The target is the bacterial large ribosomal subunit protein uL24.

Target sequence: MKLKKGDTVIVIAGKDKGKTGEITQVSPKSNKVKVAGVNTAKRHTAARGQTANTGGIIDKDMPVDASNVMLVHKGKPTRVGYKIKADGTKVRVAKSTGDEI

Starting minibinder sequence: MTPEEIFDEMIEEDYDVLVDYRGKNYVLEAAEESPGLYEVSLKDMKTGRYTTLARGVSYQTARNEFAKRLKFMLENQ

Predicted starting complex, target first:
Amino acid sequence: MKLKKGDTVIVIAGKDKGKTGEITQVSPKSNKVKVAGVNTAKRHTAARGQTANTGGIIDKDMPVDASNVMLVHKGKPTRVGYKIKADGTKVRVAKSTGDEI
Amino acid sequence: MTPEEIFDEMIEEDYDVLVDYRGKNYVLEAAEESPGLYEVSLKDMKTGRYTTLARGVSYQTARNEFAKRLKFMLENQ
């Protein structure tokens, strides 16, 4: 997956469009990411025997499709690219600037 | 990775391949434009001008054209 934990992204589609946040998890096989503060949902903590609510309700960041977010580099959305150097090495870059990210 | 393997990964992960060649920055692009039909192009990042290397070709043909051009650019700096 071209996106990594720690990347800053902006949501470009869906209910959270325009929100930014840091990627906290990547799930390459499902092409999903978790972004801090994006796609949050209320979840009960696990409770046994129907004794819910004393464990509390927590906000959880639910996964979003990686196709619905875009990397933010130097405050601007950009695609991820890979620069192939003459020696054959591959370096992850921001397409807009060519800067290594 | 071989240029062919880079092509396969680029299609699967939907990223751009950039290469510096003789003082210019290029994007070597490929995409499935219709089901089963690919286009491969070379784009100058500064001007936005592009050259179509192949259009309306199979995955394997696009892969070969992409790999050939990338290899050439890396070897003929």
């Amino acid at each position: 997956m071209k996106l990594k934990k720690g990347d800053t992204v902006i949501v470009i589609a869906g209910k959270d469009k325009g929100k930014t946040g840091e990627i906290t998890q990547v799930s390459p096989k499902s092409n999903k990411v978790k972004v801090a503060g994006v796609n949050t949902a209320k979840r009960h903590t696990a409770a046994r025997g129907q004794t819910a609510n004393t464990g509390g309700i927590i906000d959880k960041d639910m996964p979003v499709d990686a196709s619905n977010v875009m990397l933010v580099h130097k405050g601007k959305p950009t695609r991820v690219g890979y620069k192939i150097k003459a020696d054959g090495t591959k370096v992850r870059v921001a397409k807009s600037t060519g800067d290594e990210i | 990775m071989t240029p062919e393997e880079i092509f396969d990964e680029m299609i699967e992960e939907d990223y751009d391949v950039l290469v510096d060649y003789r003082g210019k920055n290029y994007v070597l692009e490929a995409a499935e434009e219709s089901p089963g039909l690919y286009e491969v192009s070379l784009k100058d990042m500064k001007t936005g001008r592009y050259t179509t290397l192949a259009r309306g070709v199979s995955y394997q043909t696009a892969r070969n054209e992409f790999a050939k051009r990338l290899k050439f650019m890396l070897e003929n700096q």

Every structure and every statement about binding here comes from computation, not from experiment.

The first variant is Glu13Trp, in the binder's first helix, where the glutamate rests against target Met1 and hydrogen-bonds to its backbone. Predicted affinity decreases sharply, and the starting design is kept. The variant has no reliable modelled position on the target. A bulky indole may be a poor replacement for a flexible hydrogen-bond acceptor beside the target's amino terminus.

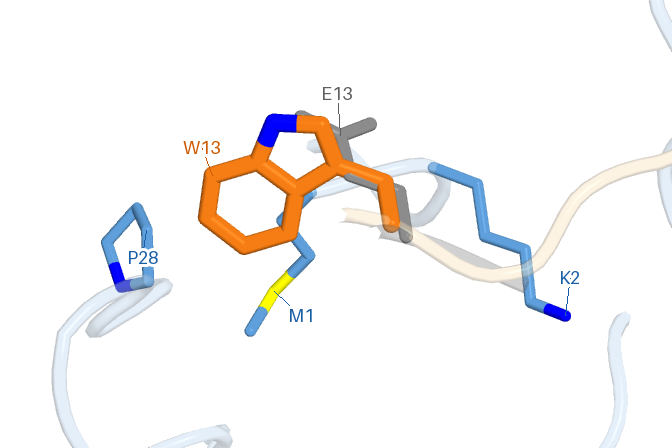
Glu13Trp, with the old side chain in gray, the new one in orange, and target Met1, Lys2 and Pro28 in blue. The close-ups each come from a single predicted structure, whose polar contacts are dashed; the text goes by what most predictions agree on, which may be fewer bonds.

Met1Ser+Glu9Ile changes the binder's first residue, which grazes target Lys90, and a first-helix glutamate that forms a salt bridge with the same lysine. The result is a large decrease in predicted affinity. No convincing complex emerges. Loss of the salt bridge is a plausible cause, though the two substitutions are not tested separately.

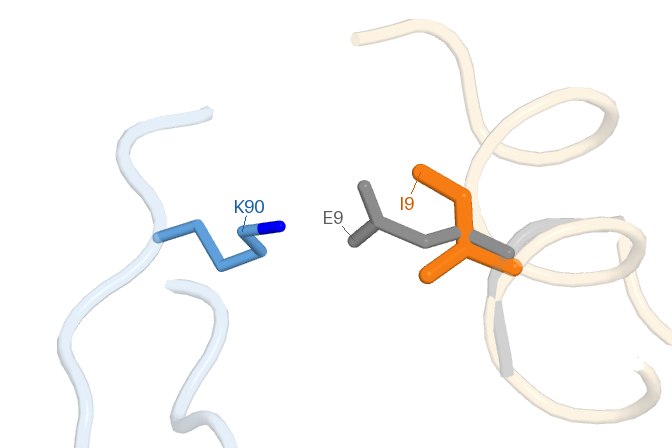
Glu9Ile beside target Lys90, with the variant overlaid on the earlier design's pose.

Lys43Leu replaces a lysine in the binder's third strand that has no consistent contact with the target. Predicted affinity increases, making this the best design so far. The leucine makes no lasting contact either, so the contacts do not explain the gain; it may simply suit the binder's own sheet better.

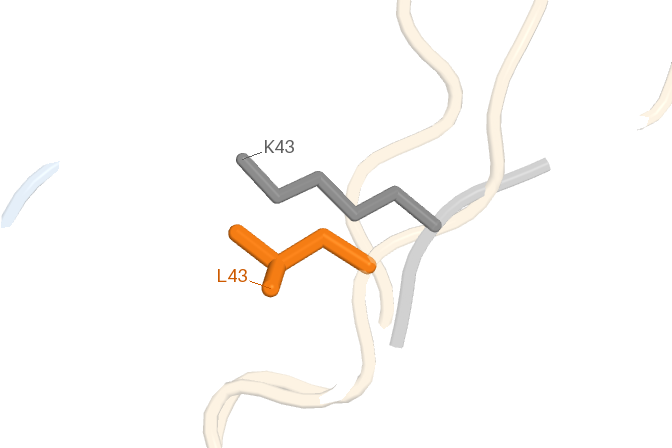
Lys43Leu, with no target residue close enough to draw.

Asn25Ser+Glu39Phe alters the binder's second and third strands, at residues that do not steadily engage the target. Predicted affinity increases, and both substitutions are carried forward alongside Leu43. Neither new side chain settles against the target, which leaves the cause, and each substitution's share in it, unresolved.

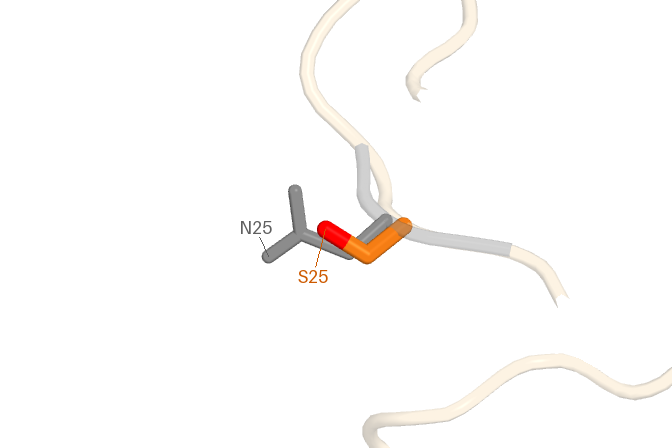
Asn25Ser, with no target residue within drawing range.

Tyr21Phe removes the hydroxyl from a residue of the binder's first strand that lacks a regular partner on the target. Predicted affinity is essentially unchanged, so the best design so far keeps its tyrosine. The phenylalanine also finds no partner, although binder Asp20 now packs against target Lys83. The hydroxyl seems to matter little.

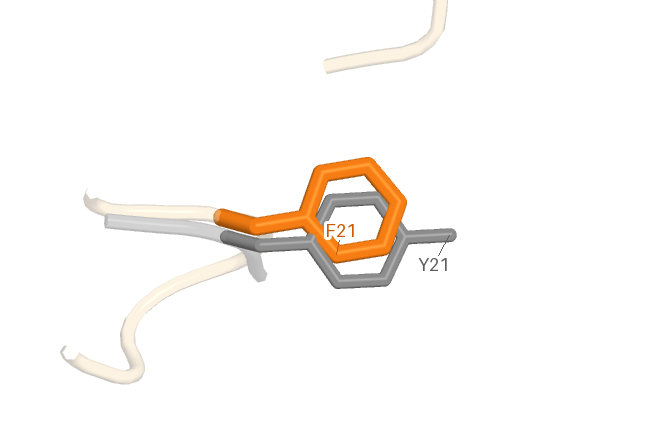
Tyr21Phe, with no target residue near enough to appear.

Glu9Gln+Asp16Glu changes two acidic binder residues. Glu9 pairs with target Lys90. Asp16, in the first strand, forms salt bridges with target Arg79 and Lys95, packs against that lysine, and shares backbone hydrogen bonds with target Val80 and Tyr82. Predicted affinity decreases steeply, and the binder cannot be placed with confidence. Neutralizing position 9, lengthening the side chain at position 16, or both could be responsible.

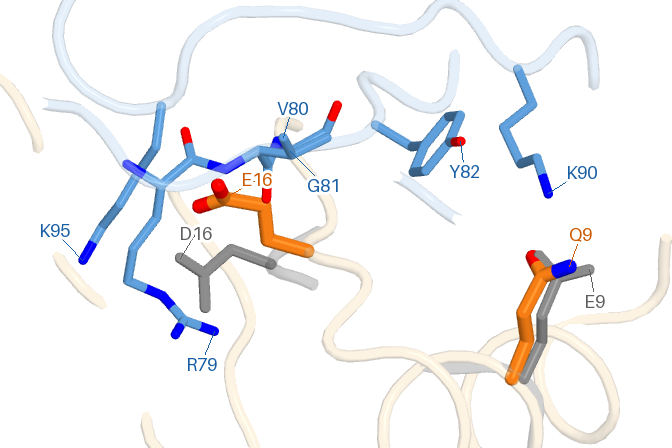
Glu9Gln+Asp16Glu superimposed on the earlier design's pose, near target Arg79, Val80, Tyr82, Lys90 and Lys95.

Asp14Leu falls in the loop before the binder's first strand, where the aspartate holds target Lys2 and Arg79 through both salt bridges and hydrogen bonds from its backbone. A large decrease in predicted affinity follows. The bound arrangement becomes uncertain, probably because leucine offers these positively charged neighbours nothing to pair with.

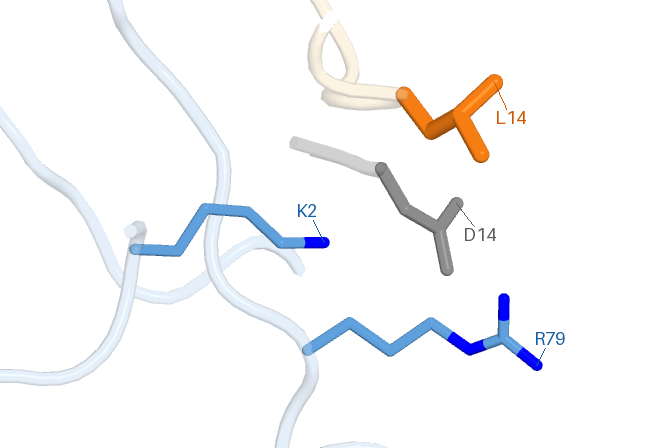
Asp14Leu with target Lys2 and Arg79.

Ser41Lys puts a long, positively charged side chain on the binder's third strand, in place of a serine with no stable target contact. Predicted affinity increases, and Lys41 joins the best design so far. The lysine forms no persistent contact of its own, so its effect may be indirect; the contacts give no explanation.

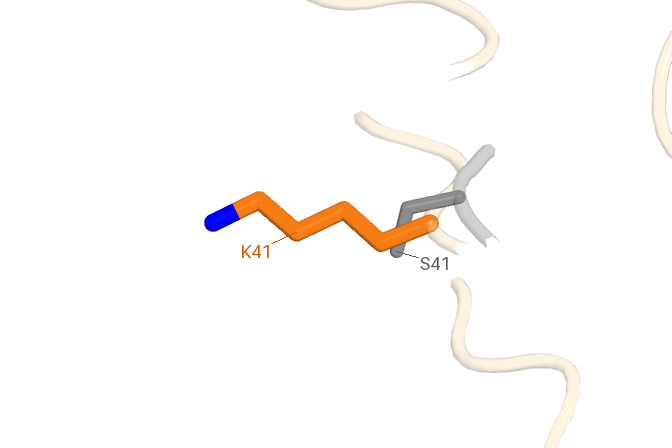
Ser41Lys, with no target residue close enough to show.

Tyr15Ser+Leu18Ser shortens two binder side chains. Tyr15, in the loop, lies against target Tyr82. Leu18, in the first strand, sits on target Gly81, Lys83 and Val93 while its backbone pairs with target Tyr82 and Ile84. Predicted affinity decreases greatly, and no dependable complex is modelled. Small, polar serines presumably give up nonpolar packing, but the loss cannot be divided between the sites.

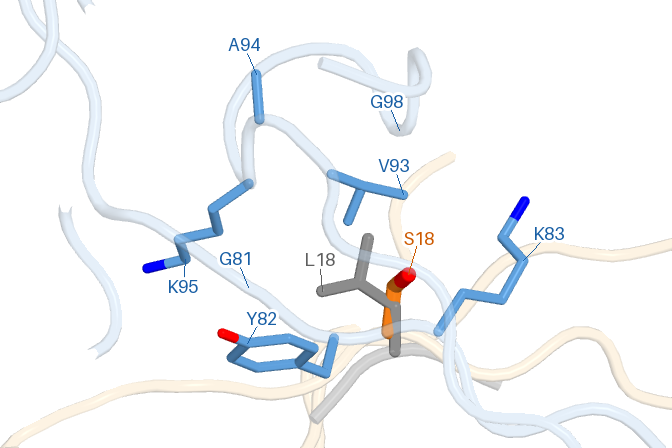
Leu18Ser laid over the earlier design's pose, near target Gly81, Tyr82, Lys83 and Val93.

Asp16Gln+Met45Tyr replaces the binder aspartate that bridges target Arg79 and Lys95, together with a loop methionine that only brushes target Lys95 through Gly98. Here predicted affinity decreases by a wide margin. The modelled placement is too uncertain to read contacts from. Neutral glutamine cannot form the salt bridges, a likely cost, although the tyrosine may contribute too.

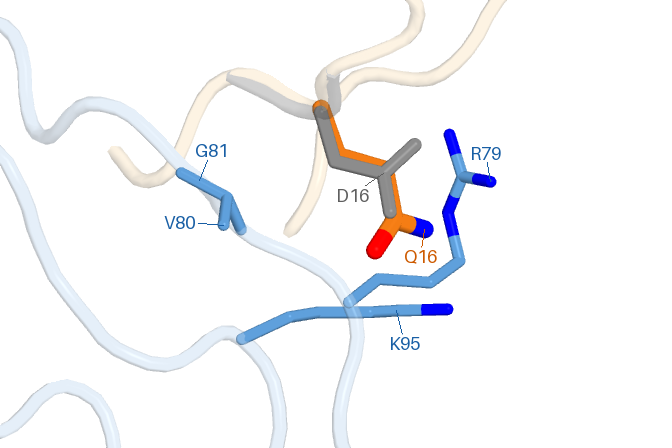
Asp16Gln overlaid on the earlier design's pose, with target Arg79, Val80, Gly81 and Lys95.

Glu9Asp+Asp16Leu shortens the binder's partner for target Lys90 and makes its partner for target Arg79 and Lys95 nonpolar. Predicted affinity decreases sharply. Binder Asp9 still reaches Lys90, and Leu16 keeps the backbone pairing with target Val80 and Tyr82, but it only packs against Arg79 and Lys95, without salt bridges. Elsewhere, binder Asp14 loses its backbone hydrogen bond to target Arg79 and binder Glu29 its salt bridge with target Lys95, while binder Asp20 gains packing against target Lys83. This pattern suggests that lost charge pairing around position 16 is the main cost, though neither substitution is isolated.

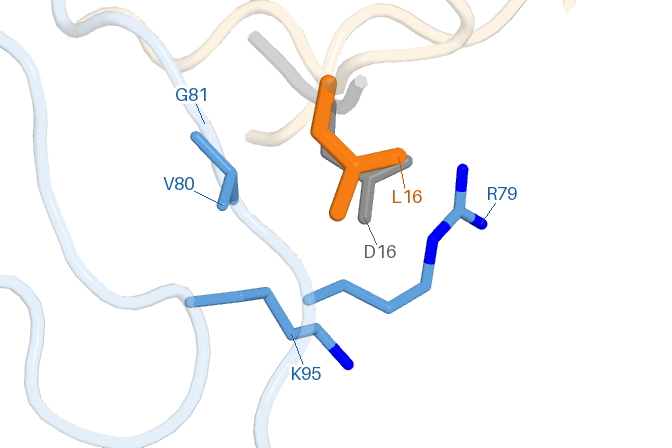
Asp16Leu among target Arg79, Val80, Gly81 and Lys95.

Tyr15Asp exchanges the binder ring that lies against target Tyr82 for a short acid. The decrease in predicted affinity is large, and the variant finds no well-defined place on the target. Despite the basic target residues nearby, this position appears to need packing surface more than negative charge, in keeping with the earlier variant containing Ser15.

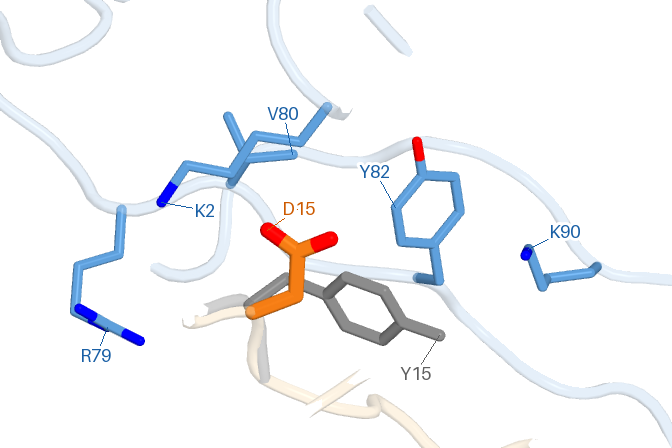
Tyr15Asp superimposed on the earlier design's pose, with target Lys2, Arg79, Val80, Tyr82 and Lys90.

Asp16Thr+Val17Phe changes neighbours in the binder's first strand: the aspartate paired with target Arg79 and Lys95, and a valine in light contact with target Tyr82 and Ile84. Predicted affinity decreases heavily, with no trustworthy bound structure. Threonine generally suits strands but carries no charge, so lost salt bridges may again matter. Crowding by the phenylalanine is also possible.

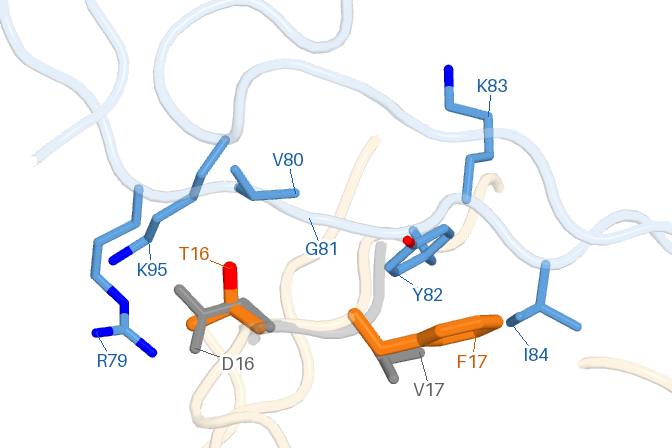
Asp16Thr+Val17Phe laid over the earlier design's pose, with target Arg79 through Ile84 and Lys95.

Leu43Pro revisits the binder's third strand, where the leucine of the best design so far just grazes target Lys95. Predicted affinity decreases, and the leucine stays. Proline makes no sustained target contact, although binder Met45 now rests on target Thr97. With a constrained backbone and no amide hydrogen, proline probably disturbs the binder's sheet.

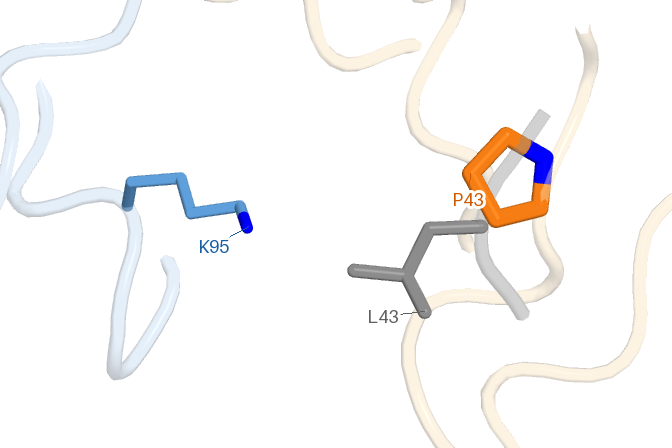
Leu43Pro near target Lys95.

Asp14Glu keeps the charge but adds a methylene to the binder loop residue that holds target Lys2 and Arg79. Predicted affinity decreases greatly, and the complex is no longer modelled with confidence. Together with Asp14Leu, this suggests that the site depends on aspartate's particular reach and shape, and that charge alone is insufficient.

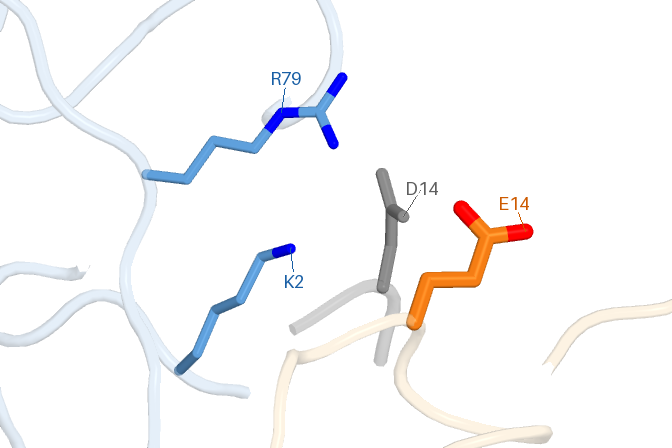
Asp14Glu beside target Lys2 and Arg79.

Leu18Tyr enlarges the binder side chain seated on target Gly81, Lys83 and Val93. It brings a large decrease in predicted affinity. The tyrosine keeps the backbone pairing with target Tyr82 and Ile84, packs against target Tyr82, Lys83, Val93, Lys95 and Gly98, and hydrogen-bonds to the Lys95 backbone. However, binder Asp14 loses its salt bridge with target Lys2, and binder Asp16 loses both its salt bridge with target Arg79 and its backbone bond with target Val80. The larger ring seems to gain local contacts by shifting the neighbouring aspartates out of position.

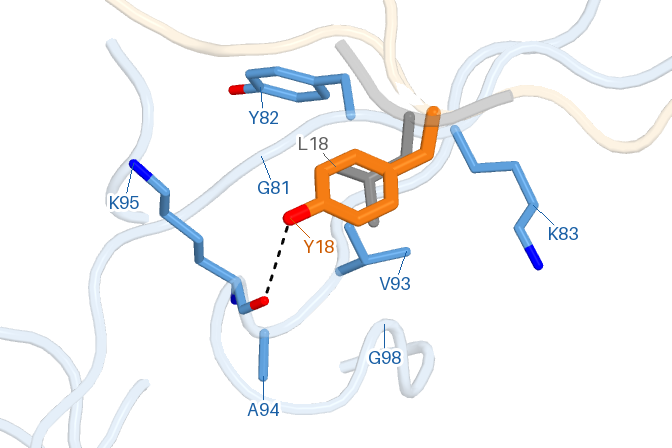
Leu18Tyr with target Gly81, Tyr82, Lys83, Val93, Ala94, Lys95 and Gly98.

The best design overall carries Asn25Ser+Glu39Phe+Ser41Lys+Lys43Leu. Its predicted affinity is far higher than that of the starting design, and its interface is modelled with confidence.

Final sequence: MTPEEIFDEMIEEDYDVLVDYRGKSYVLEAAEESPGLYFVKLLDMKTGRYTTLARGVSYQTARNEFAKRLKFMLENQ

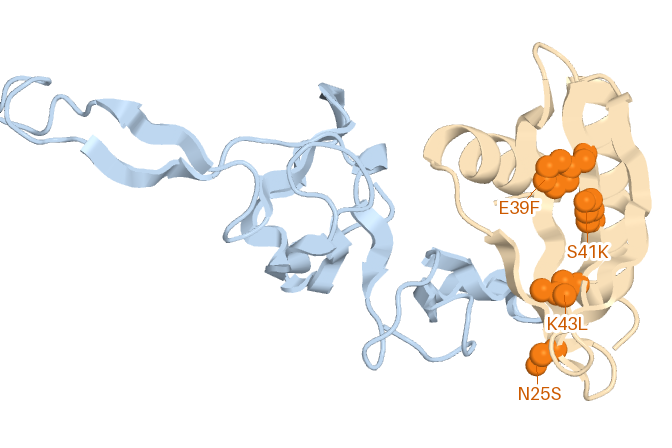
The whole final complex, with the target in pale blue, the binder in pale orange, and side chains that differ from the start as orange spheres.

For this target, the predictions favor a binder strand whose backbone, at positions 16 and 18, pairs with target Val80, Tyr82 and Ile84, surrounded by acids that meet the target's basic side chains. At the centre, binder Asp14 engages target Lys2 and Arg79, and binder Asp16 engages target Arg79 and Lys95. Aspartate is favored at both, although the evidence at position 16 comes only from paired substitutions. Binder Glu9, Asp20 and Glu29 add salt bridges to target Lys90, Lys83 and Lys95, respectively.

The favored packing comes from an aromatic ring at binder position 15, against target Tyr82, and a leucine-sized nonpolar side chain at position 18, against target Gly81, Lys83 and Val93. Binder Ile6 and Leu74 also cover target Ile84, and binder Val27 and Gln77 touch target Lys95 and Ala86, respectively, though no variant tests these positions.

The predicted gains all come from the binder's second and third strands, at sites with little or no direct target contact, which makes those sites the most promising to vary. The predictions argue against neutralizing or lengthening the central aspartates, removing the charge at position 9, placing small polar residues at 15 or 18, introducing bulky rings at 13 or 18, and putting proline at 43.